# Side-chain swaps in a minibinder against RsbW

## The covered surface

On the serine-protein kinase RsbW from Rhodobacterales, the binder covered an acidic helix and the loop leading into it, a hydrophobic patch of phenylalanine and leucine, and a valine-rich stretch with exposed backbone. The 77-residue minibinder met this surface with its second and third helices.

Target sequence: MQAERLDDGAFLISCRMDSTPDDVQSSLLDINTLLQGEEIAPPPDSIWELVVAEVLNNIVEHAYQDRAGGDILLRLRFGHERLTVEFTDFGLPMPSGMAPDGALANVDVPVEELPEGGFGWFLIRSLSEDLTYCHDGGRNLLTLAISLAPKGPHGTSS

Starting binder: SEEVEAFVRELTDELAEEWIAKGVTFGQMRDAAREIYRIIKRRVREKFPDLSPEEREEIAPEILKLVVVRIMRANNR

This is the structural model for those sequences.
């Protein structure tokens, strides 16, 4: 794991992990420890961690089909108002060539008939912005951004 | 409409308070979201039986998002 403060004040974290749930969890724990140690203003909530965890779990489950030994590269850029995240893996591409839209449409079907991954993608899409995905040369690249809830001059709590 | 907006706020508050009290972690959030969504779908259908399925599809996911956001913000401790 490497960390670097950029010239514009952003904090960049780069992490390589194995395609196992344990390594995903350990990597997220290490990132949190690093953020605390750097006296960076932490994100105001855990929404970024939920989104990042859901994407990493989907990479393990879908790109690597729950098999260990796959590389996952994670880059986080903690800016003042915005976290930008880049996920790289070398597993299977998304079946449609696109990340799922995460819609929970069709209110007439039982919840049990909705795809299991559908709630994960609903959370990812609902809690992030600017999501892009591509597969090129055996590599999957997914990027997204999360608002760090800017401390707007006098934002009213709601 | 105002009735729909009031329902969204009221149900969000009710479910968020209940599920915050349960102490859902982010690791449990996918399973919690599934159960919360089941409750939301039932409550929307009961409250607005005259809305089209398409109109109800817009309401239910929005409530789920708002509830999840409230839970995650409460867990920022």
């Amino acid at each position: 794991m490497q960390a670097e403060r950029l010239d514009d004040g952003a904090f960049l974290i780069s992490c390589r992990m194995d395609s196992t749930p344990d390594d995903v969890q350990s990597s997220l724990l290490d990132i949190n420890t690093l953020l605390q140690g750097e006296e960076i203003a932490p994100p105001p909530d855990s929404i970024w961690e939920l989104v990042v965890a859901e994407v990493l779990n989907n990479i393990v489950e879908h790109a690597y089909q729950d098999r260990a030994g796959g590389d996952i590269l994670l880059r986080l850029r903690f800016g003042h108002e915005r976290l930008t995240v880049e996920f790289t893996d070398f597993g299977l591409p998304m079946p449609s060539g696109m990340a799922p839209d995460g819609a929970l449409a069709n209110v007439d079907v039982p919840v049990e008939e909705l795809p299991e991954g559908g709630f994960g993608w609903f959370l990812i899409r609902s809690l992030s912005e600017d999501l892009t995905y591509c597969h090129d040369g055996g590599r999957n690249l997914l990027t997204l951004a999360i608002s760090l809830a800017p401390k707007g001059p006098h934002g009213t709590s709601s | 409409s105002e009735e729909v907006e009031a329902f969204v706020r009221e149900l969000t508050d009710e479910l968020a308070e209940e599920w915050i009290a349960k102490g859902v972690t982010f690791g449990q959030m996918r399973d919690a979201a599934r159960e919360i969504y089941r409750i939301i779908k039932r409550r929307v259908r009961e409250k607005f039986p005259d809305l089209s399925p398409e109109e109800r599809e817009e309401i239910a996911p929005e409530i789920l998002k708002l509830v999840v956001v409230r839970i995650m913000r409460a867990n920022n401790r």

All structures and outcomes here were computed, and none came from a binding measurement. Each mutant was made by swapping binder residues in the template, the best design at that point, and was compared with it.

## The valine-rich stretch and the interface rim

Arg34→Phe with Lys41→Arg weakened the modelled interaction, and neither swap was kept. In binder helix 2, Phe34 still touched target Val111 and Phe119 and added Leu114, but its ring could not replace arginine's hydrogen bond to the Val111 backbone. Arg41 retained lysine's bond to the backbone of target Val107 but not Val109. Lost hydrogen bonding may have outweighed the extra packing.

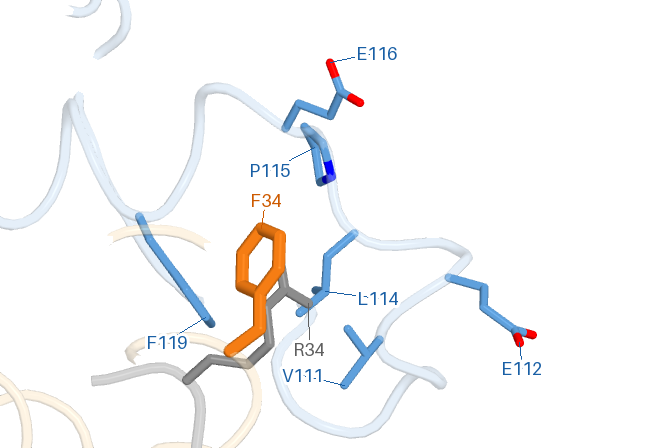
Arg34→Phe near target Val111, Leu114 and Phe119, with the old side chain gray, the new one orange and target residues blue. Each close-up shows one of several predicted models, with close polar atoms joined by dashes; the discussion ignores those that don't recur across predictions.

Arg56→Lys and Leu64→Ile, both in helix 3, were together predicted to be harmful. Lys56 settled against target Val107, which arginine had only grazed. Leu64 had spanned target Phe119 and Phe122, whereas isoleucine, which branches closer to the backbone, reached only Phe122. Binder Val68 also lost target Leu123, suggesting a poorer fit over the hydrophobic patch.

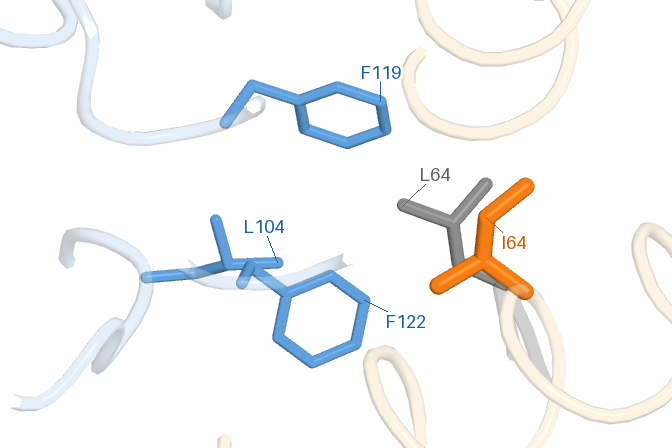
Leu64→Ile beside target Leu104, Phe119 and Phe122.

Pairing Arg56→Glu with Arg73→Ile left the modelled interaction about the same, so the template stayed. Glu56 made no lasting contact with the target. Ile73, near the end of helix 3, remained against target Asp45 but gave up the salt bridge, which therefore seemed dispensable.

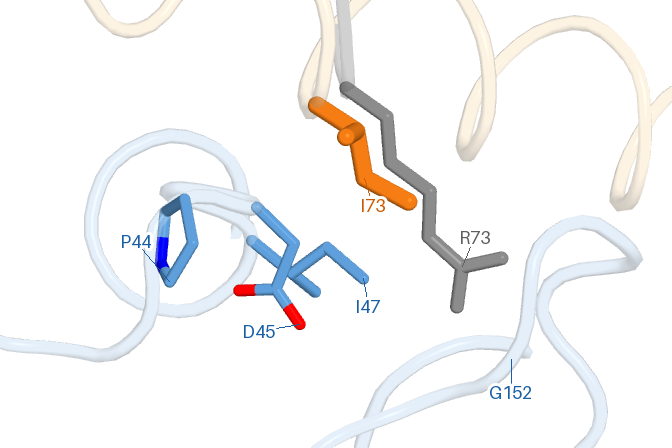
Arg73→Ile near target Pro44, Asp45 and Ile47.

With Phe26→Leu and Lys41→Arg, the modelled interface improved, and this mutant became the template. In helix 2, Leu26 covered target Glu49, Leu50 and Ala53, as the larger ring had. Arg41 kept the hydrogen bond to the backbone of target Val109 and left Val107 to rest against Val111. These contacts did not clearly explain the gain, and neither swap was tested alone.

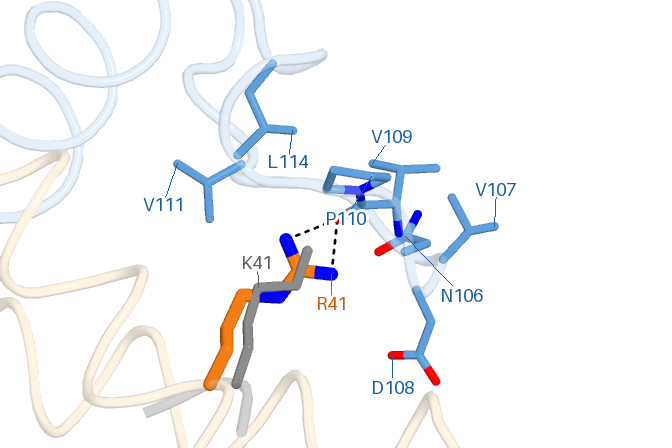
Lys41→Arg alongside target Val107, Val109 and Val111.

## Charged contacts along both binder helices

The combination of Arg30→Lys and Arg34→Lys was predicted to be harmless, but offered no gain and was not adopted. In helix 2, Lys30 lost arginine's salt bridges to target Glu54 and Glu61, while Lys34 lost a bridge to Glu116 and the bond to the Val111 backbone. Both lysines still lay against target Phe119, so a long, positively charged side chain may have sufficed.

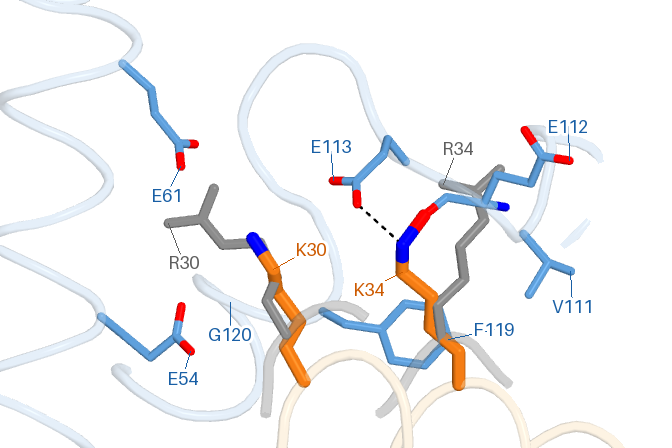
Arg30→Lys and Arg34→Lys with target Glu54, Glu61, Val111 and Phe119.

A mutant carrying Arg34→Leu and Arg73→Asn was predicted to bind more weakly. Leu34 touched target Val107 and Phe119 but lost the polar links to Val111 and Glu116. Asn73 traded the salt bridge with target Asp45 for a hydrogen bond to the Ser46 backbone. The binder also shifted, and its Tyr37, Arg38 and Arg41 shed contacts, suggesting a looser hold on the valine-rich stretch.

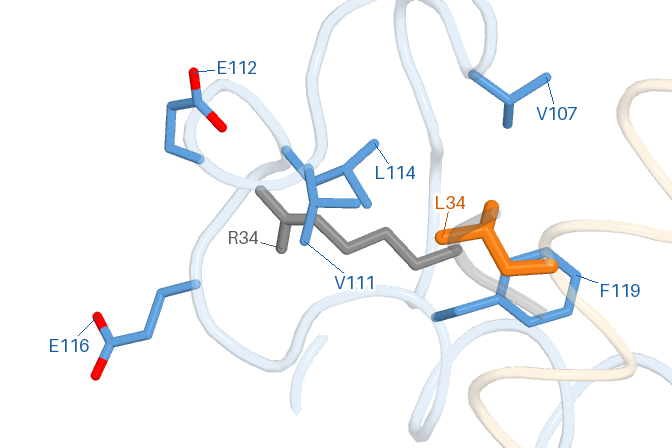
Arg34→Leu among target Val107, Val111, Glu116 and Phe119.

Arg73→Asn with Arg77→His made little difference to the modelled interface, and the template stood. The salt bridges to target Asp45 and Glu49 disappeared: Asn73 hydrogen-bonded to target Lys151 instead, and the terminal His77 found no stable partner. Tolerance of Asn73 here pointed to Leu34 as the likelier liability in the preceding mutant.

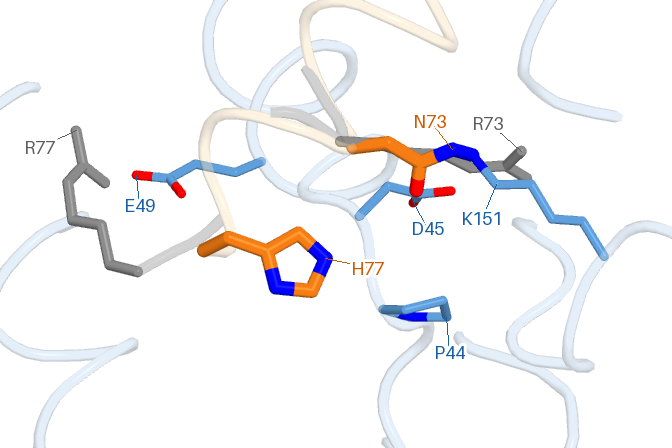
Arg73→Asn and Arg77→His near target Asp45, Glu49 and Lys151.

## The acidic helix and the hydrophobic patch

After Arg30→Lys and Met72→His, the modelled interface deteriorated sharply. Lys30 kept a salt bridge to target Glu54 but not Glu61. In helix 3, Met72 had lain across target Ser46, Ile47 and Leu50, whereas the more rigid, polar histidine reached only Leu50. The binder moved, and its Leu26 and Met29 came away from target Leu50. Because Lys30 had been tolerated earlier, His72 was the more probable cause.

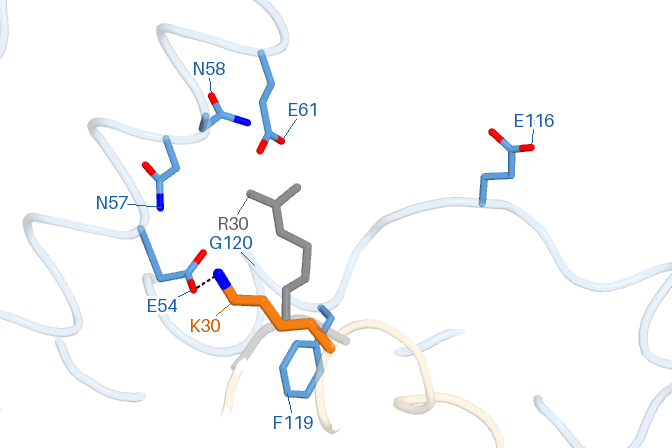
Arg30→Lys facing target Glu54, Glu61 and Phe119.

Leu26→Lys together with Leu64→Pro made the modelled interaction much weaker. Lys26 formed a salt bridge with target Glu49 but gave up Leu50 and Ala53, while Pro64 held target Phe122 and lost Phe119. Both swaps removed hydrophobic contact, and proline may also have strained helix 3, so either could have contributed.

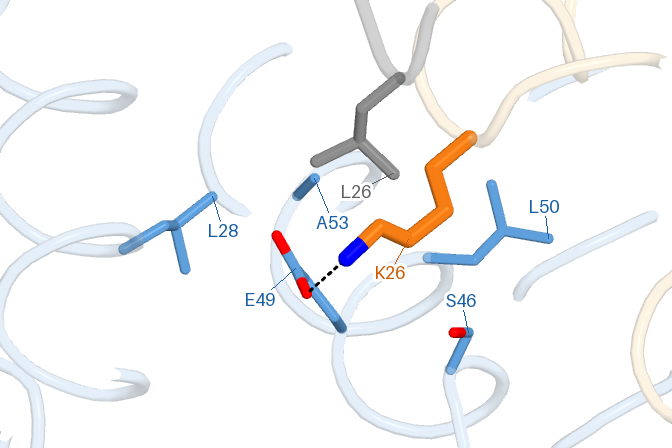
Leu26→Lys beside target Glu49, Leu50 and Ala53.

The pair Leu26→Met and Arg34→Tyr was predicted to be harmful. Met26 no longer touched target Ala53. Tyr34 leaned on target Leu114 and Phe119, without arginine's links to Val111 and Glu116. Phenylalanine, leucine and tyrosine at binder position 34 had all accompanied a decline while lysine had not, hinting that positive charge suited this acidic neighbourhood.

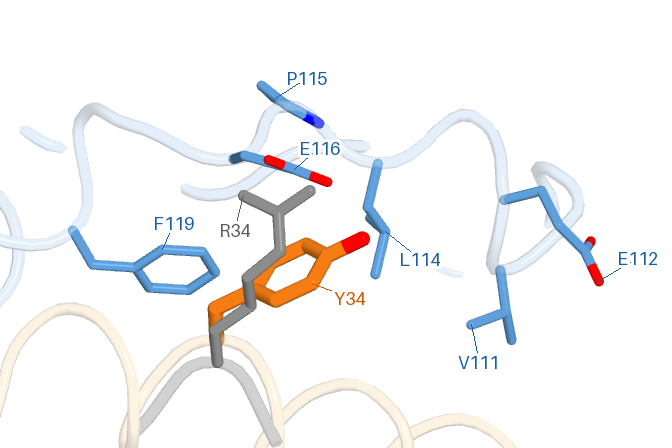
Arg34→Tyr near target Val111, Leu114, Glu116 and Phe119.

With Arg30→Trp and Glu57→Arg, the binder was predicted to bind far more weakly. Trp30 contacted target Leu50 and Leu123 and hydrogen-bonded to Glu54, but lost Phe119 and the salt bridges. In helix 3, Arg57 gained a bond to the backbone of target Ala105, while binder Lys65 lost its bond to target Ser126. A bulky neutral ring may have suited the acidic helix poorly, although the charge reversal at position 57 could also have mattered.

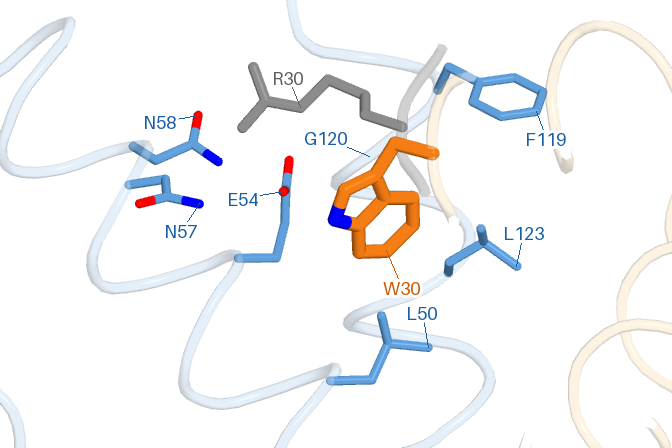
Arg30→Trp among target Leu50, Glu54, Gly120 and Leu123.

Leu26→Val with Lys65→Arg strengthened the modelled interaction, and both swaps entered the template. Val26 kept target Glu49 and Leu50 but not Ala53. In helix 3, Arg65 still touched target Ser126, without lysine's hydrogen bond or its contact with Leu127. The new contacts arose elsewhere: binder Met72 formed a backbone-to-backbone hydrogen bond with target Ser46, and binder Arg30 and Pro53 settled against target Glu54 and Val107, respectively. The swaps may have let the binder seat more snugly.

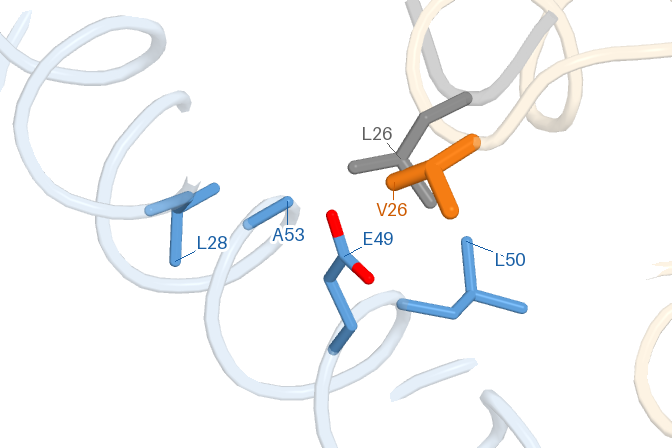
Leu26→Val beside target Glu49, Leu50 and Ala53.

## The flanking loops and adjoining helices

Introducing Val26→Tyr and Arg73→Trp caused the modelled interface to deteriorate. Tyr26 added contacts with target Leu28 and Ala53, while Trp73 left target Asp45 and bonded to the backbone of Lys151. The backbone bond between binder Met72 and target Ser46 was lost, perhaps because the added bulk hindered close approach.

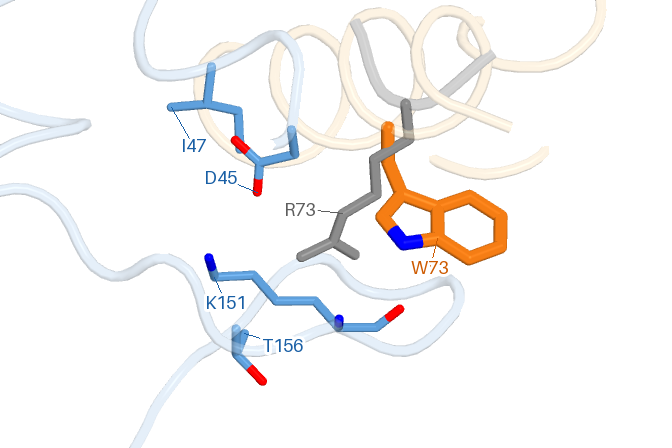
Arg73→Trp near target Asp45, Ile47 and Lys151.

Glu57→Ile combined with Arg65→Gln was predicted to be very harmful. Ile57 kept target Ala105 and added Val107, which binder Pro53 ceased to touch. Gln65 met target Phe122 instead of Ser126. These modest rearrangements did not account for so large a decline.

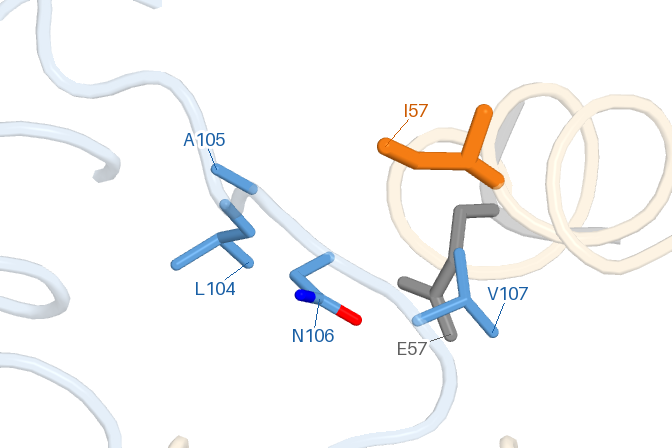
Glu57→Ile alongside target Leu104, Ala105, Asn106 and Val107.

For Tyr37→Phe with Asn76→His, the modelled interaction was essentially unchanged, and the template was retained. In helix 2, Phe37 covered target Leu104, Leu114 and Phe119 just as tyrosine had, suggesting that the hydroxyl added little. At the end of helix 3, His76 kept the hydrogen bond to the backbone of target Pro43 but now only rested against Pro44.

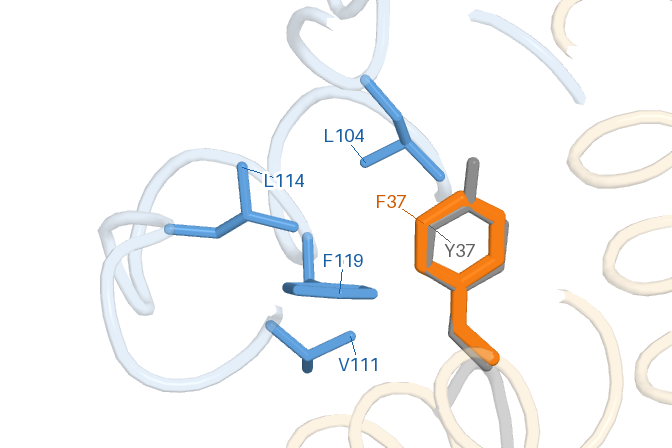
Tyr37→Phe among target Leu104, Leu114 and Phe119.

The mutant bearing Met29→Ile and Met72→Leu was predicted to bind more weakly. Ile29, in helix 2, still touched target Leu50, and Leu72 still covered Ser46, Ile47 and Leu50, but the backbone bond to Ser46 disappeared. Binder Arg30 also lost its packing against target Glu54 and Phe119. Branched side chains may have fitted around target Leu50 less readily than flexible methionines.

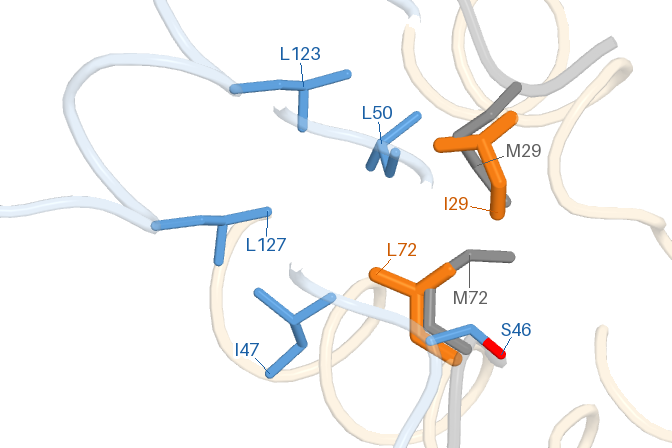
Met72→Leu and Met29→Ile around target Ser46, Ile47 and Leu50.

## The interface as a whole

The best design differed from the start by Phe26→Val, Lys41→Arg and Lys65→Arg, and was predicted to bind far more tightly, with a confidently modelled interface.

Final binder: SEEVEAFVRELTDELAEEWIAKGVTVGQMRDAAREIYRIIRRRVREKFPDLSPEEREEIAPEILRLVVVRIMRANNR

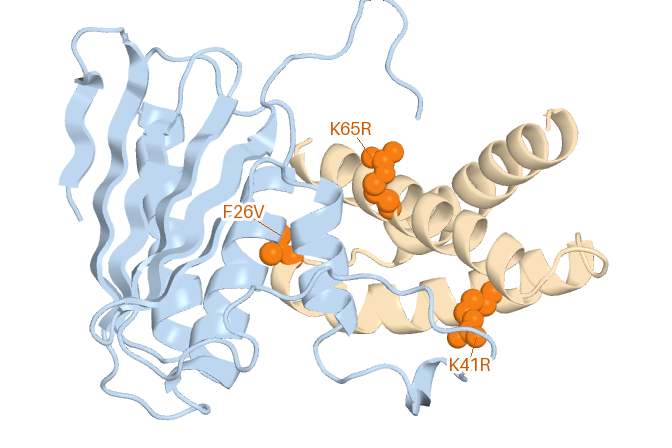
The final complex, with the target pale blue, the binder pale orange and the side chains that differ from the start as orange spheres.

Because the swaps came in pairs, preferences at single positions remained inferences. The predictions favored a hydrophobic core, with binder Met29 and Met72 around target Leu50, Leu64 across target Phe119 and Phe122, and tyrosine or phenylalanine at binder position 37. A compact aliphatic residue was favored at binder position 26, where valine accompanied the best result.

Around this core, the predictions favored arginine or lysine at binder positions 30 and 34, near the target's glutamates and Phe119. They also favored a binder with Arg41 bonded to the backbone of the valine-rich stretch, Glu57 retained and a basic residue at position 65. The salt bridges from binder positions 73 and 77 appeared optional.

The binder changes to avoid, according to these models, were neutral bulk at 30 or 34, shorter reach at 64, replacement of the methionines, and large rings at 26 and 73 together. Added local contact often came with weaker predicted binding, so the fit of both helices seemed to matter more than the coverage of any one side chain.